Biochemist: The target is a four-helix bundle copper-binding protein from Sphingobacterium: MAYDELVKRCIDLCQQCETACLTCADACLNEKDIDMLRDCIKTDLECAEICGVTARILALNGDFQKDIVRLCQQLCEACAEECEKHAGHGMEHCEACAKACRACAEACKKLVA

The starting antibody Fv, numbered sequentially along each chain, is: VH: QVQLQQSRAELARPGASVKMSCKASGYTSTNSIIQWVKQRPGQALEWIGYIDIKTGYTKNNQKFKDKATLTADKSSSTAYMQLSSLTSDDSAVYYCARYADDRLYWGQGTTLTVSS VL: DIVLTQSPAILSVTPGDSVSLSCRASQSIEFFLHWYQQRSHESPRLLITYTTTLLSGIPSRFSGNGSGTDFTLNINSVETEDFGMYFCQQNYSSNRTFGGGTKLEIK

Structure prediction before any mutation:
Amino acid sequence: MAYDELVKRCIDLCQQCETACLTCADACLNEKDIDMLRDCIKTDLECAEICGVTARILALNGDFQKDIVRLCQQLCEACAEECEKHAGHGMEHCEACAKACRACAEACKKLVA
Amino acid sequence: QVQLQQSRAELARPGASVKMSCKASGYTSTNSIIQWVKQRPGQALEWIGYIDIKTGYTKNNQKFKDKATLTADKSSSTAYMQLSSLTSDDSAVYYCARYADDRLYWGQGTTLTVSS
Amino acid sequence: DIVLTQSPAILSVTPGDSVSLSCRASQSIEFFLHWYQQRSHESPRLLITYTTTLLSGIPSRFSGNGSGTDFTLNINSVETEDFGMYFCQQNYSSNRTFGGGTKLEIK
Repeated sequence: MAYDELVKRCIDLCQQCETACLTCADACLNEKDIDMLRDCIKTDLECAEICGVTARILALNGDFQKDIVRLCQQLCEACAEECEKHAGHGMEHCEACAKACRACAEACKKLVA
Repeated sequence: QVQLQQSRAELARPGASVKMSCKASGYTSTNSIIQWVKQRPGQALEWIGYIDIKTGYTKNNQKFKDKATLTADKSSSTAYMQLSSLTSDDSAVYYCARYADDRLYWGQGTTLTVSS
Repeated sequence: DIVLTQSPAILSVTPGDSVSLSCRASQSIEFFLHWYQQRSHESPRLLITYTTTLLSGIPSRFSGNGSGTDFTLNINSVETEDFGMYFCQQNYSSNRTFGGGTKLEIK
């Protein structure tokens, strides 16, 4: 896949991941016992921030785009791992977030490979 | 009410493959995850993995990544598990399970017997 | 993989006794510990999620506590329907694992 196509895919997946992470954080805050979800909420918010910034820097063809993509990969992987702990336990938003984060992390990985 | 109907018992020879099913019916839940669990006679449960029926997203136990392949048919709300390269160690009851309405619903189990 | 060690392997009691079943993790799993019951020839049944949360329809005589590496399932005044196998399960790690089980049997 050509570099330009990898960038377009990474932007798209970062934008989807940002939205999925924000949606997940909001849904976690509406659960009865948020103590179980504190780490999930924190990683969701961190991942949303880095995904948003990464998509914008890639769209600008920024000079430091590969550095931010490497960090985005790391944060997406961490977020996915935290969300996967809650998958299959009544928290569909955590499963959706984990899937989005894994897809974004893979796109980031390919871009900087 | 959520129900999980699993396919019938299977008898297979070593080296073959089998594909078993788990059909979800009843209430439309926000959780579309089906988990798969193995239990050999008189032994503990082993987690095989899960699949999201809506998206096809899977997560597998590393022990089973080359043994079990999880797939789904969204239109029929059916999860499938294919076991390959069967050995006598694969003889077990296999359960599917789905969390909904603050409960974990289980299929009735599919017994696989692998014998010469 | 995270190993869950359950003890005792077999617990023989009379109905009406109160019992505690132990599950110990090989590393911290925080509160990601779940308890299952399995009666003979039945599918498993989830009793408790996240160490302490009773699922709908589970009698209040069941309770769970613990954190980190040491967890306990308590049954106050065992009833005849409570005999069977009990398993703990963790999903702290990507490779979810079960304990070896404790058999609760009638004395």

Structural biologist: Every structure and outcome here comes from prediction, with no measured affinities behind it.

Biochemist: How would you characterise the impact of VH T30->K, in CDR-H1, on the bound state?

Structural biologist: It is predicted to be essentially unaltered. The starting design has no reliable placement on the target, and the lysine finds no lasting partner there. The start remains the parent sequence.

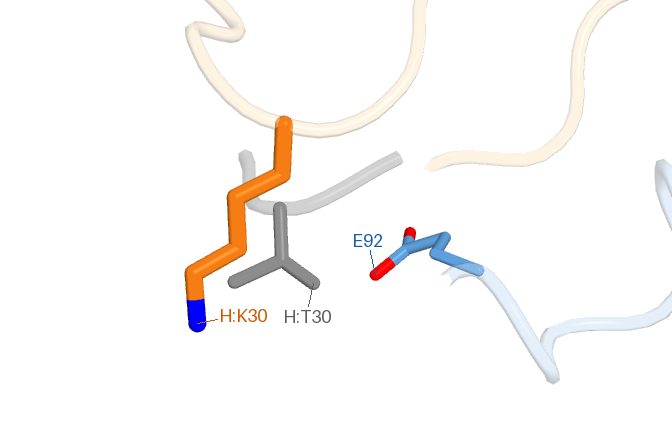
VH T30->K near target E92, with the old side chain gray, the new one orange and target residues blue. Throughout, dashed lines are the polar contacts of just the one model drawn; only those that persist from model to model count as bonds in the text.

Biochemist: If VH I33->K in CDR-H1 and VH Y99->L in CDR-H3 were the only differences from the parent sequence, would binding remain the same?

Structural biologist: No, it is predicted to decrease. Neither design docks convincingly, so contacts cannot explain the loss or assign it to either substitution.

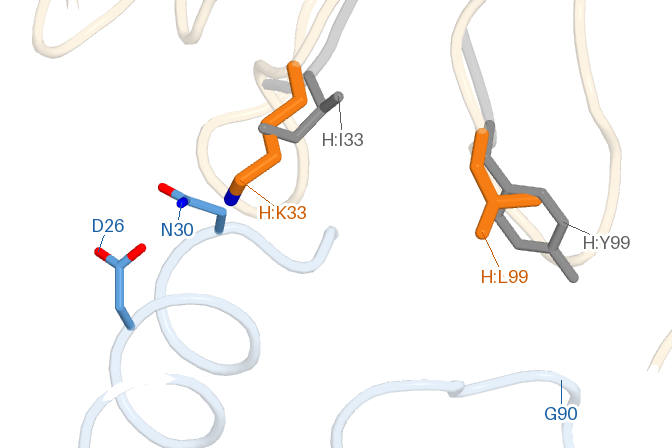
VH I33->K and Y99->L with target D26, N30 and G90, the old binder overlaid on the new pose.

Biochemist: Where does the VL F32->D variant, in CDR-L1, land relative to the parent sequence?

Structural biologist: Below it, by prediction. An aromatic ring gives way to a small acid, which may suit this acid-rich target poorly, but the binding mode is too uncertain to tell.

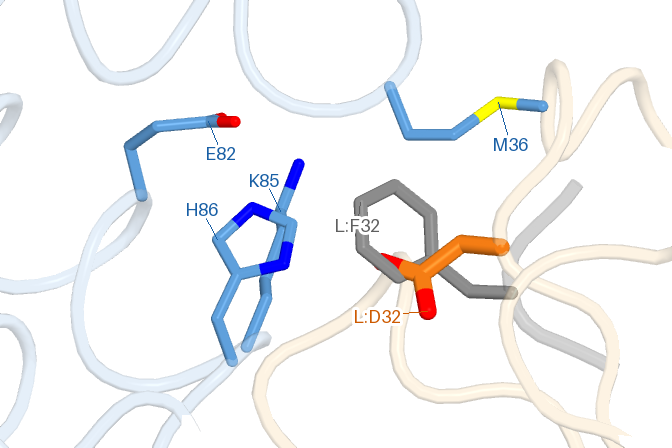
VL F32->D with target M36, E82, K85 and H86.

Biochemist: Does the VH I33->R variant hold on to the target more tightly?

Structural biologist: Seemingly not; its predicted grip loosens, and it still has no settled position. Positive charge alone is apparently not enough here.

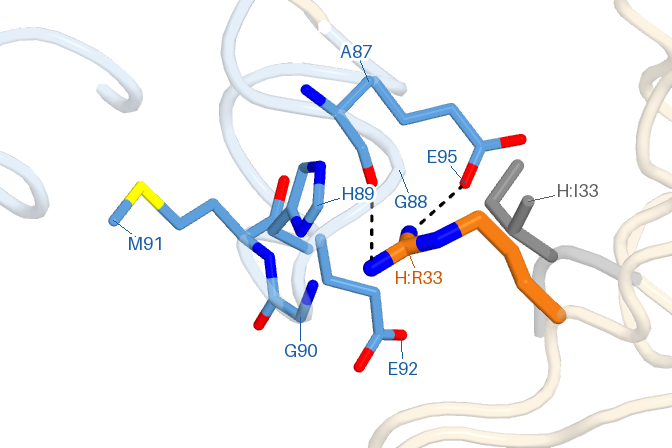
VH I33->R with target A87 through E92, and E95.

Biochemist: True or false: VH D52->N with VH T55->Y, both in CDR-H2, changes binding very little.

Structural biologist: False; predicted binding deteriorates. One substitution removes a charge and the other adds bulk, but without dependable contacts I cannot separate their effects.

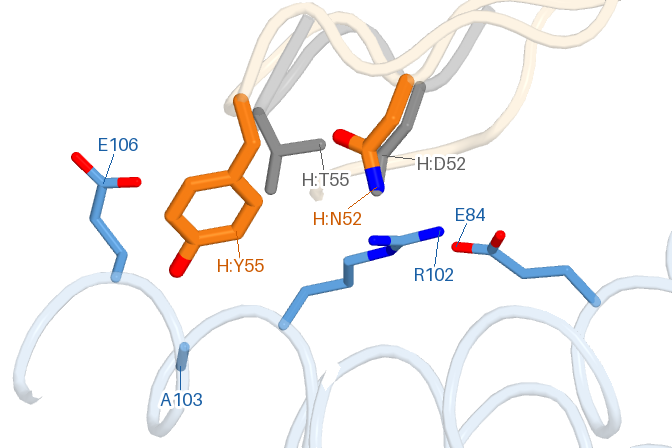
VH D52->N and T55->Y with target E84, R102, A103 and E106, the old binder overlaid on the new pose.

Biochemist: How does VH T55->W fare on its own?

Structural biologist: It is predicted to fare worse, with docking still unresolved. Both variants with a large ring here lose ground, suggesting that bulk is unwelcome, so the threonine stays.

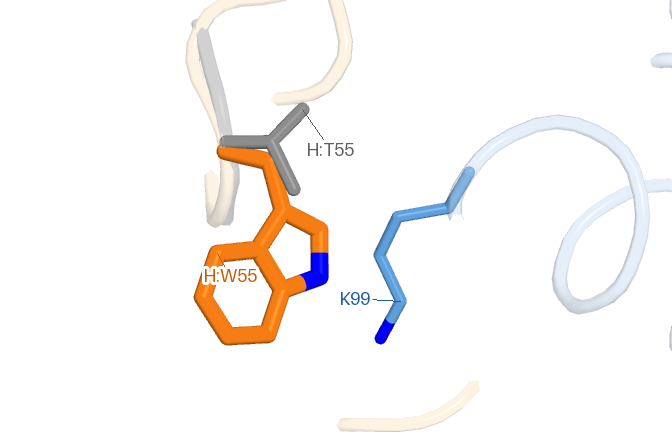
VH T55->W with target K99, the old binder overlaid on the new pose.

Biochemist: What does VL N91->S, in CDR-L3, do to the bound state?

Structural biologist: It is predicted to stabilise it. A well-defined pose now emerges, with the serine hydrogen-bonding to the backbone of target K85, near the end of a helix. Its shorter side chain may permit a closer approach than asparagine does. This becomes the parent sequence.

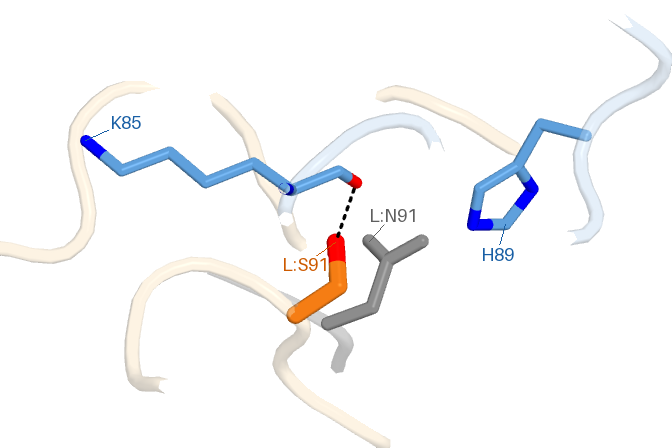
VL N91->S with target K85 and H89.

Biochemist: With VH Y99->L and, in CDR-L3, VL Y92->W, would binding stay the same?

Structural biologist: No, it is predicted to fall sharply. In the parent sequence, VH Y99 lies against the target's G88, H89 and G90 loop, and VL Y92 rests on target K85. The variant loses that defined arrangement, and either substitution could be responsible.

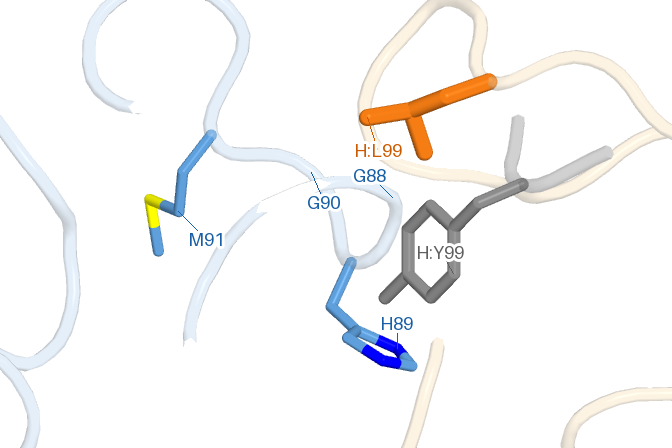
VH Y99->L with target G88, H89, G90 and M91.

Biochemist: Where does VH S32->K, in CDR-H1, land?

Structural biologist: Below the parent sequence in the predictions. The serine only grazes target E92, whereas the lysine hydrogen-bonds to it through its own backbone, with no salt bridge. That added bond doesn't explain the decline, and we keep serine.

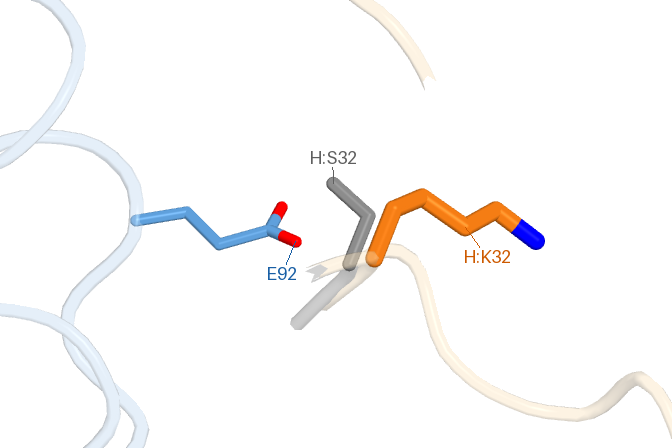
VH S32->K with target E92.

Biochemist: Does VH Y99->N give a tighter hold?

Structural biologist: Seemingly not; the modelled grip loosens greatly. The tyrosine's contact with target G88, H89 and G90 goes, along with any trustworthy pose. Glycines leave the backbone exposed, and a broad ring probably covers it as a small amide cannot.

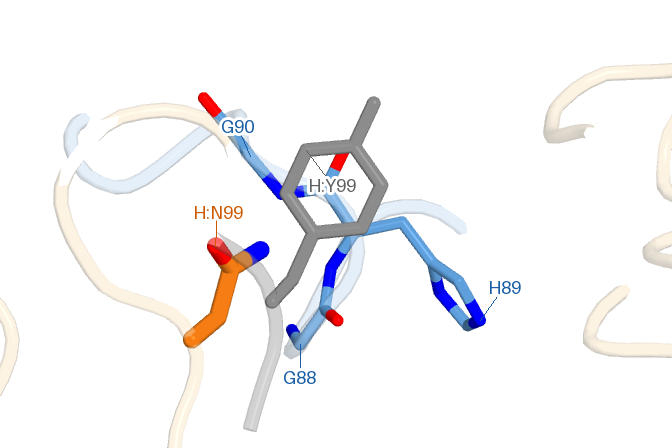
VH Y99->N with target G88, H89 and G90.

Biochemist: True or false: VH I33->R, now alongside VL S91, makes little difference.

Structural biologist: False; predicted binding deteriorates severely. The isoleucine nestles against target G88 and E95, while with arginine the complex becomes uncertain. Despite the nearby acid, this spot seems to need a compact nonpolar residue, consistent with the earlier lysine and arginine results.

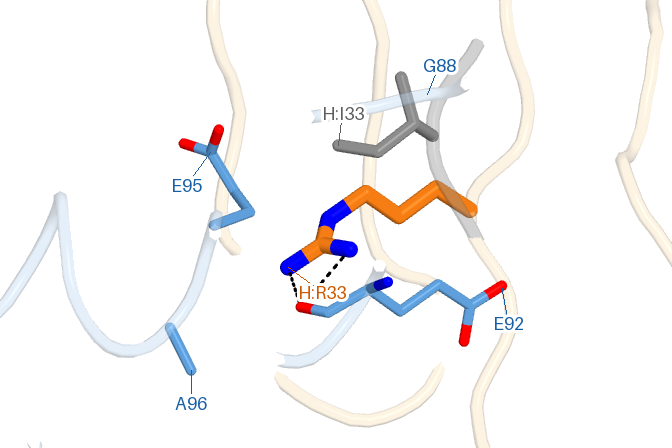
VH I33->R with target G88, E92, E95 and A96.

Biochemist: How does VH T30->D combined with VL R96->Q, in CDR-L3, fare?

Structural biologist: About equally, the predictions say. VH position 30 just brushes target E92 either way. The glutamine gives up the arginine's hydrogen bonds to the backbone of target E84 and A87, and VH I33 loses touch with target G88. Those contacts may be worth little, though compensation is possible. Neither substitution is kept.

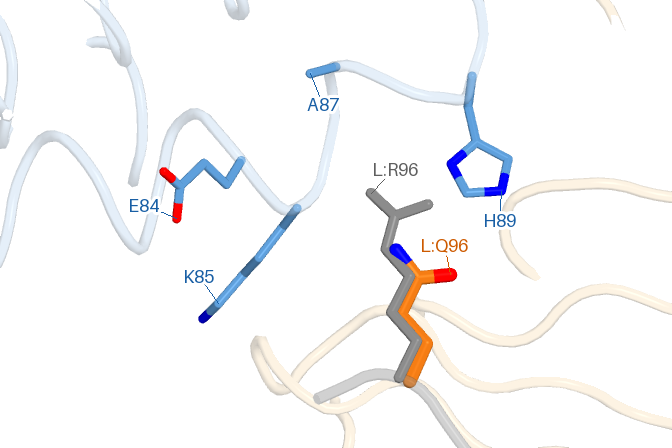
VL R96->Q with target E84, K85, A87 and H89.

Biochemist: How does VH Y50->E, in CDR-H2, affect the bound state?

Structural biologist: It is predicted to be strongly destabilised. The tyrosine leans on target A87, and with glutamate no clear docking survives. Losing the ring and bringing an acid towards target E84 and E95 could both contribute.

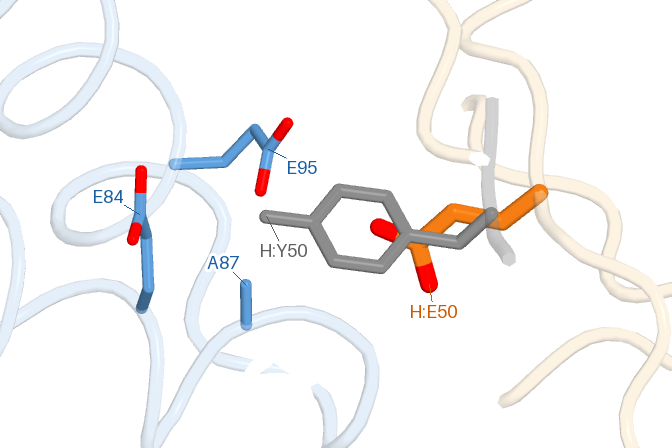
VH Y50->E with target E84, A87 and E95.

Biochemist: If VL E30->K, in CDR-L1, were the only difference, would binding be unchanged?

Structural biologist: No, it is expected to increase. The glutamate sits close to target D39, another negative charge, and the lysine forms a salt bridge with that residue instead. Turning repulsion into attraction is the likely reason. The parent sequence takes on this lysine.

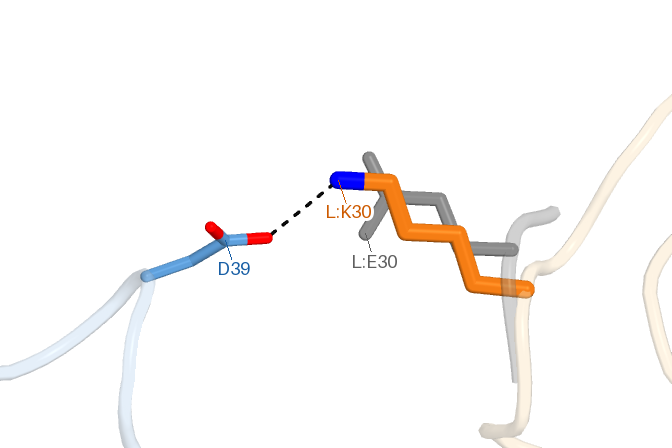
VL E30->K with target D39.

Biochemist: Where does VH D52->N alone land relative to that parent sequence?

Structural biologist: Above it, as computed. The aspartate presses against target E95 and lies near target E92, both like charges. Asparagine has a similar shape, but is neutral and hydrogen-bonds to E95. VH Y50 also gains contact with E95, although VH Y57 loses its hydrogen bond to target E84.

Relieving repulsion probably outweighs that loss, and we carry the asparagine forward. Its earlier setback may reflect the accompanying VH T55->Y or the different parent sequence.

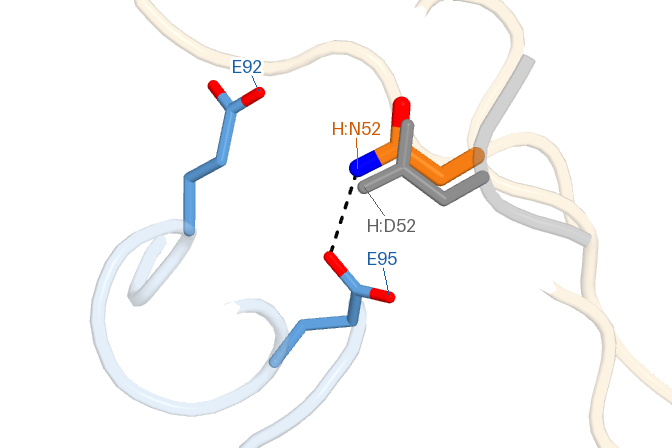
VH D52->N with target E92 and E95.

Biochemist: Does the variant with VH Y99->W and VL R96->Y hold on more tightly?

Structural biologist: Seemingly yes, in the model. The tryptophan keeps contact with target H89 and G90 and adds a hydrogen bond to the target G88 backbone. At VL 96, tyrosine retains the backbone bond to target E84, trades the one to A87 for G88, and lies against G88 and H89.

Nearby, VH Q35 meets target G88 as VH I33 leaves it, and VL Q89 hydrogen-bonds to target H89. VH N31 swaps its backbone bond to target E92 for simple contact, and VH K59 loses its salt bridge with target E84. The rings seem to enclose the loop better, though neither can be credited alone. Both join the parent sequence.

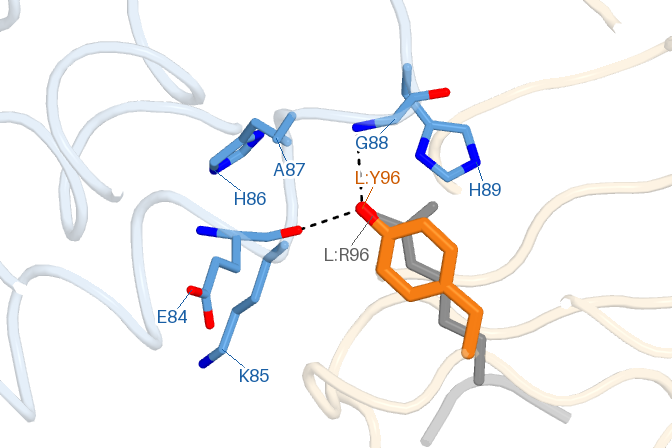
VL R96->Y with target E84 through H89.

Biochemist: True or false: VH N31->H in CDR-H1 with VL S94->G in CDR-L3 changes binding very little.

Structural biologist: True, as predicted. The histidine keeps the asparagine's contact with target E92 and also reaches target G90. The glycine forfeits the serine's hydrogen bond and contact with target E84, while VH K59 regains its salt bridge there. Gains and losses may cancel, and the parent sequence stands.

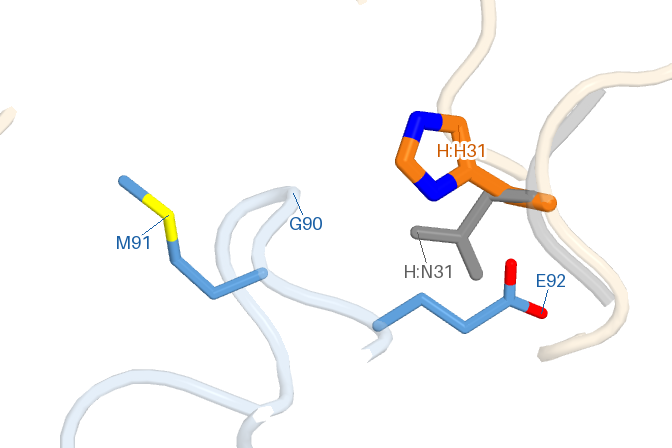
VH N31->H with target G90, M91 and E92.

Biochemist: How does VH W99->R fare?

Structural biologist: Worse, by prediction. Arginine still touches target G90 and shifts the backbone hydrogen bond from target G88 to H89, but neither it nor VL Y96 now lies snugly against H89. New hydrogen bonds from VH N31 to the target G90 backbone and from VL S94 to target E81 don't make up for it. As with leucine and asparagine, the missing aromatic ring is a plausible cause.

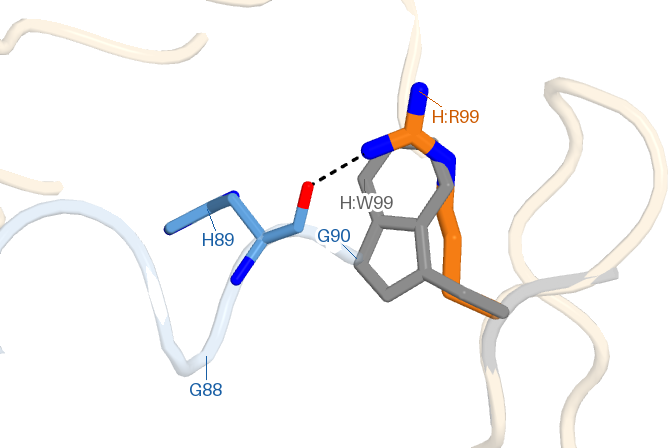
VH W99->R with target G88, H89 and G90.

Biochemist: Which design comes out best overall?

Structural biologist: The one carrying VH D52->N and Y99->W with VL E30->K, N91->S and R96->Y. It has a confidently modelled interface and is predicted to bind far better than the start: VH: QVQLQQSRAELARPGASVKMSCKASGYTSTNSIIQWVKQRPGQALEWIGYINIKTGYTKNNQKFKDKATLTADKSSSTAYMQLSSLTSDDSAVYYCARWADDRLYWGQGTTLTVSS VL: DIVLTQSPAILSVTPGDSVSLSCRASQSIKFFLHWYQQRSHESPRLLITYTTTLLSGIPSRFSGNGSGTDFTLNINSVETEDFGMYFCQQSYSSNYTFGGGTKLEIK

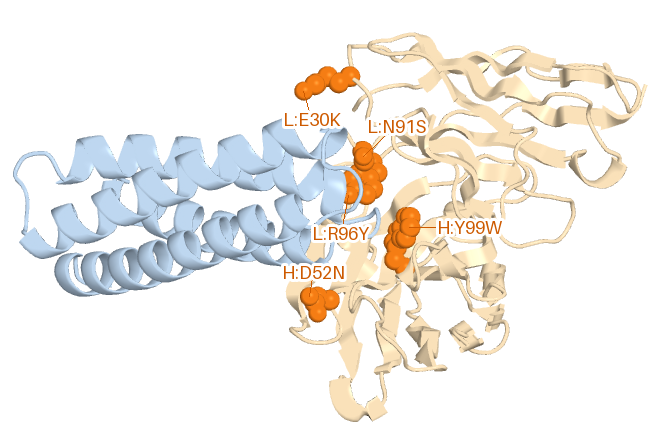
The final complex, with the target pale blue, the binder pale orange and the side chains that differ from the start as orange spheres.

Biochemist: What does this target want from a binder?

Structural biologist: The predictions favor enclosing its G88, H89 and G90 loop with aromatic side chains that also hydrogen-bond to its backbone, as VH W99 and VL Y96 do. VH Q35, VL H34 and VL Q89 add polar contacts there. Beside the loop, they favor a small hydroxyl at VL 91 for the target K85 backbone, a ring at VH 50 against target A87, and compact isoleucine at VH 33. VL F32 and Y92 lie along target K85, and VL F31 and Y50 cover target M36, though their individual contributions are less clear.

For the target's acids, they favor lysine at VL 30 opposite D39 and a neutral amide at VH 52 opposite E95. VH 30 appears tolerant. They disfavor acids at VH 50, VH 52, VL 30 and VL 32, long basic side chains at VH 32 and 33, bulky rings at VH 55, and loss of the ring at VH 99. Even on this acidic surface, positive charge seems to help only where it fits and reaches a partner.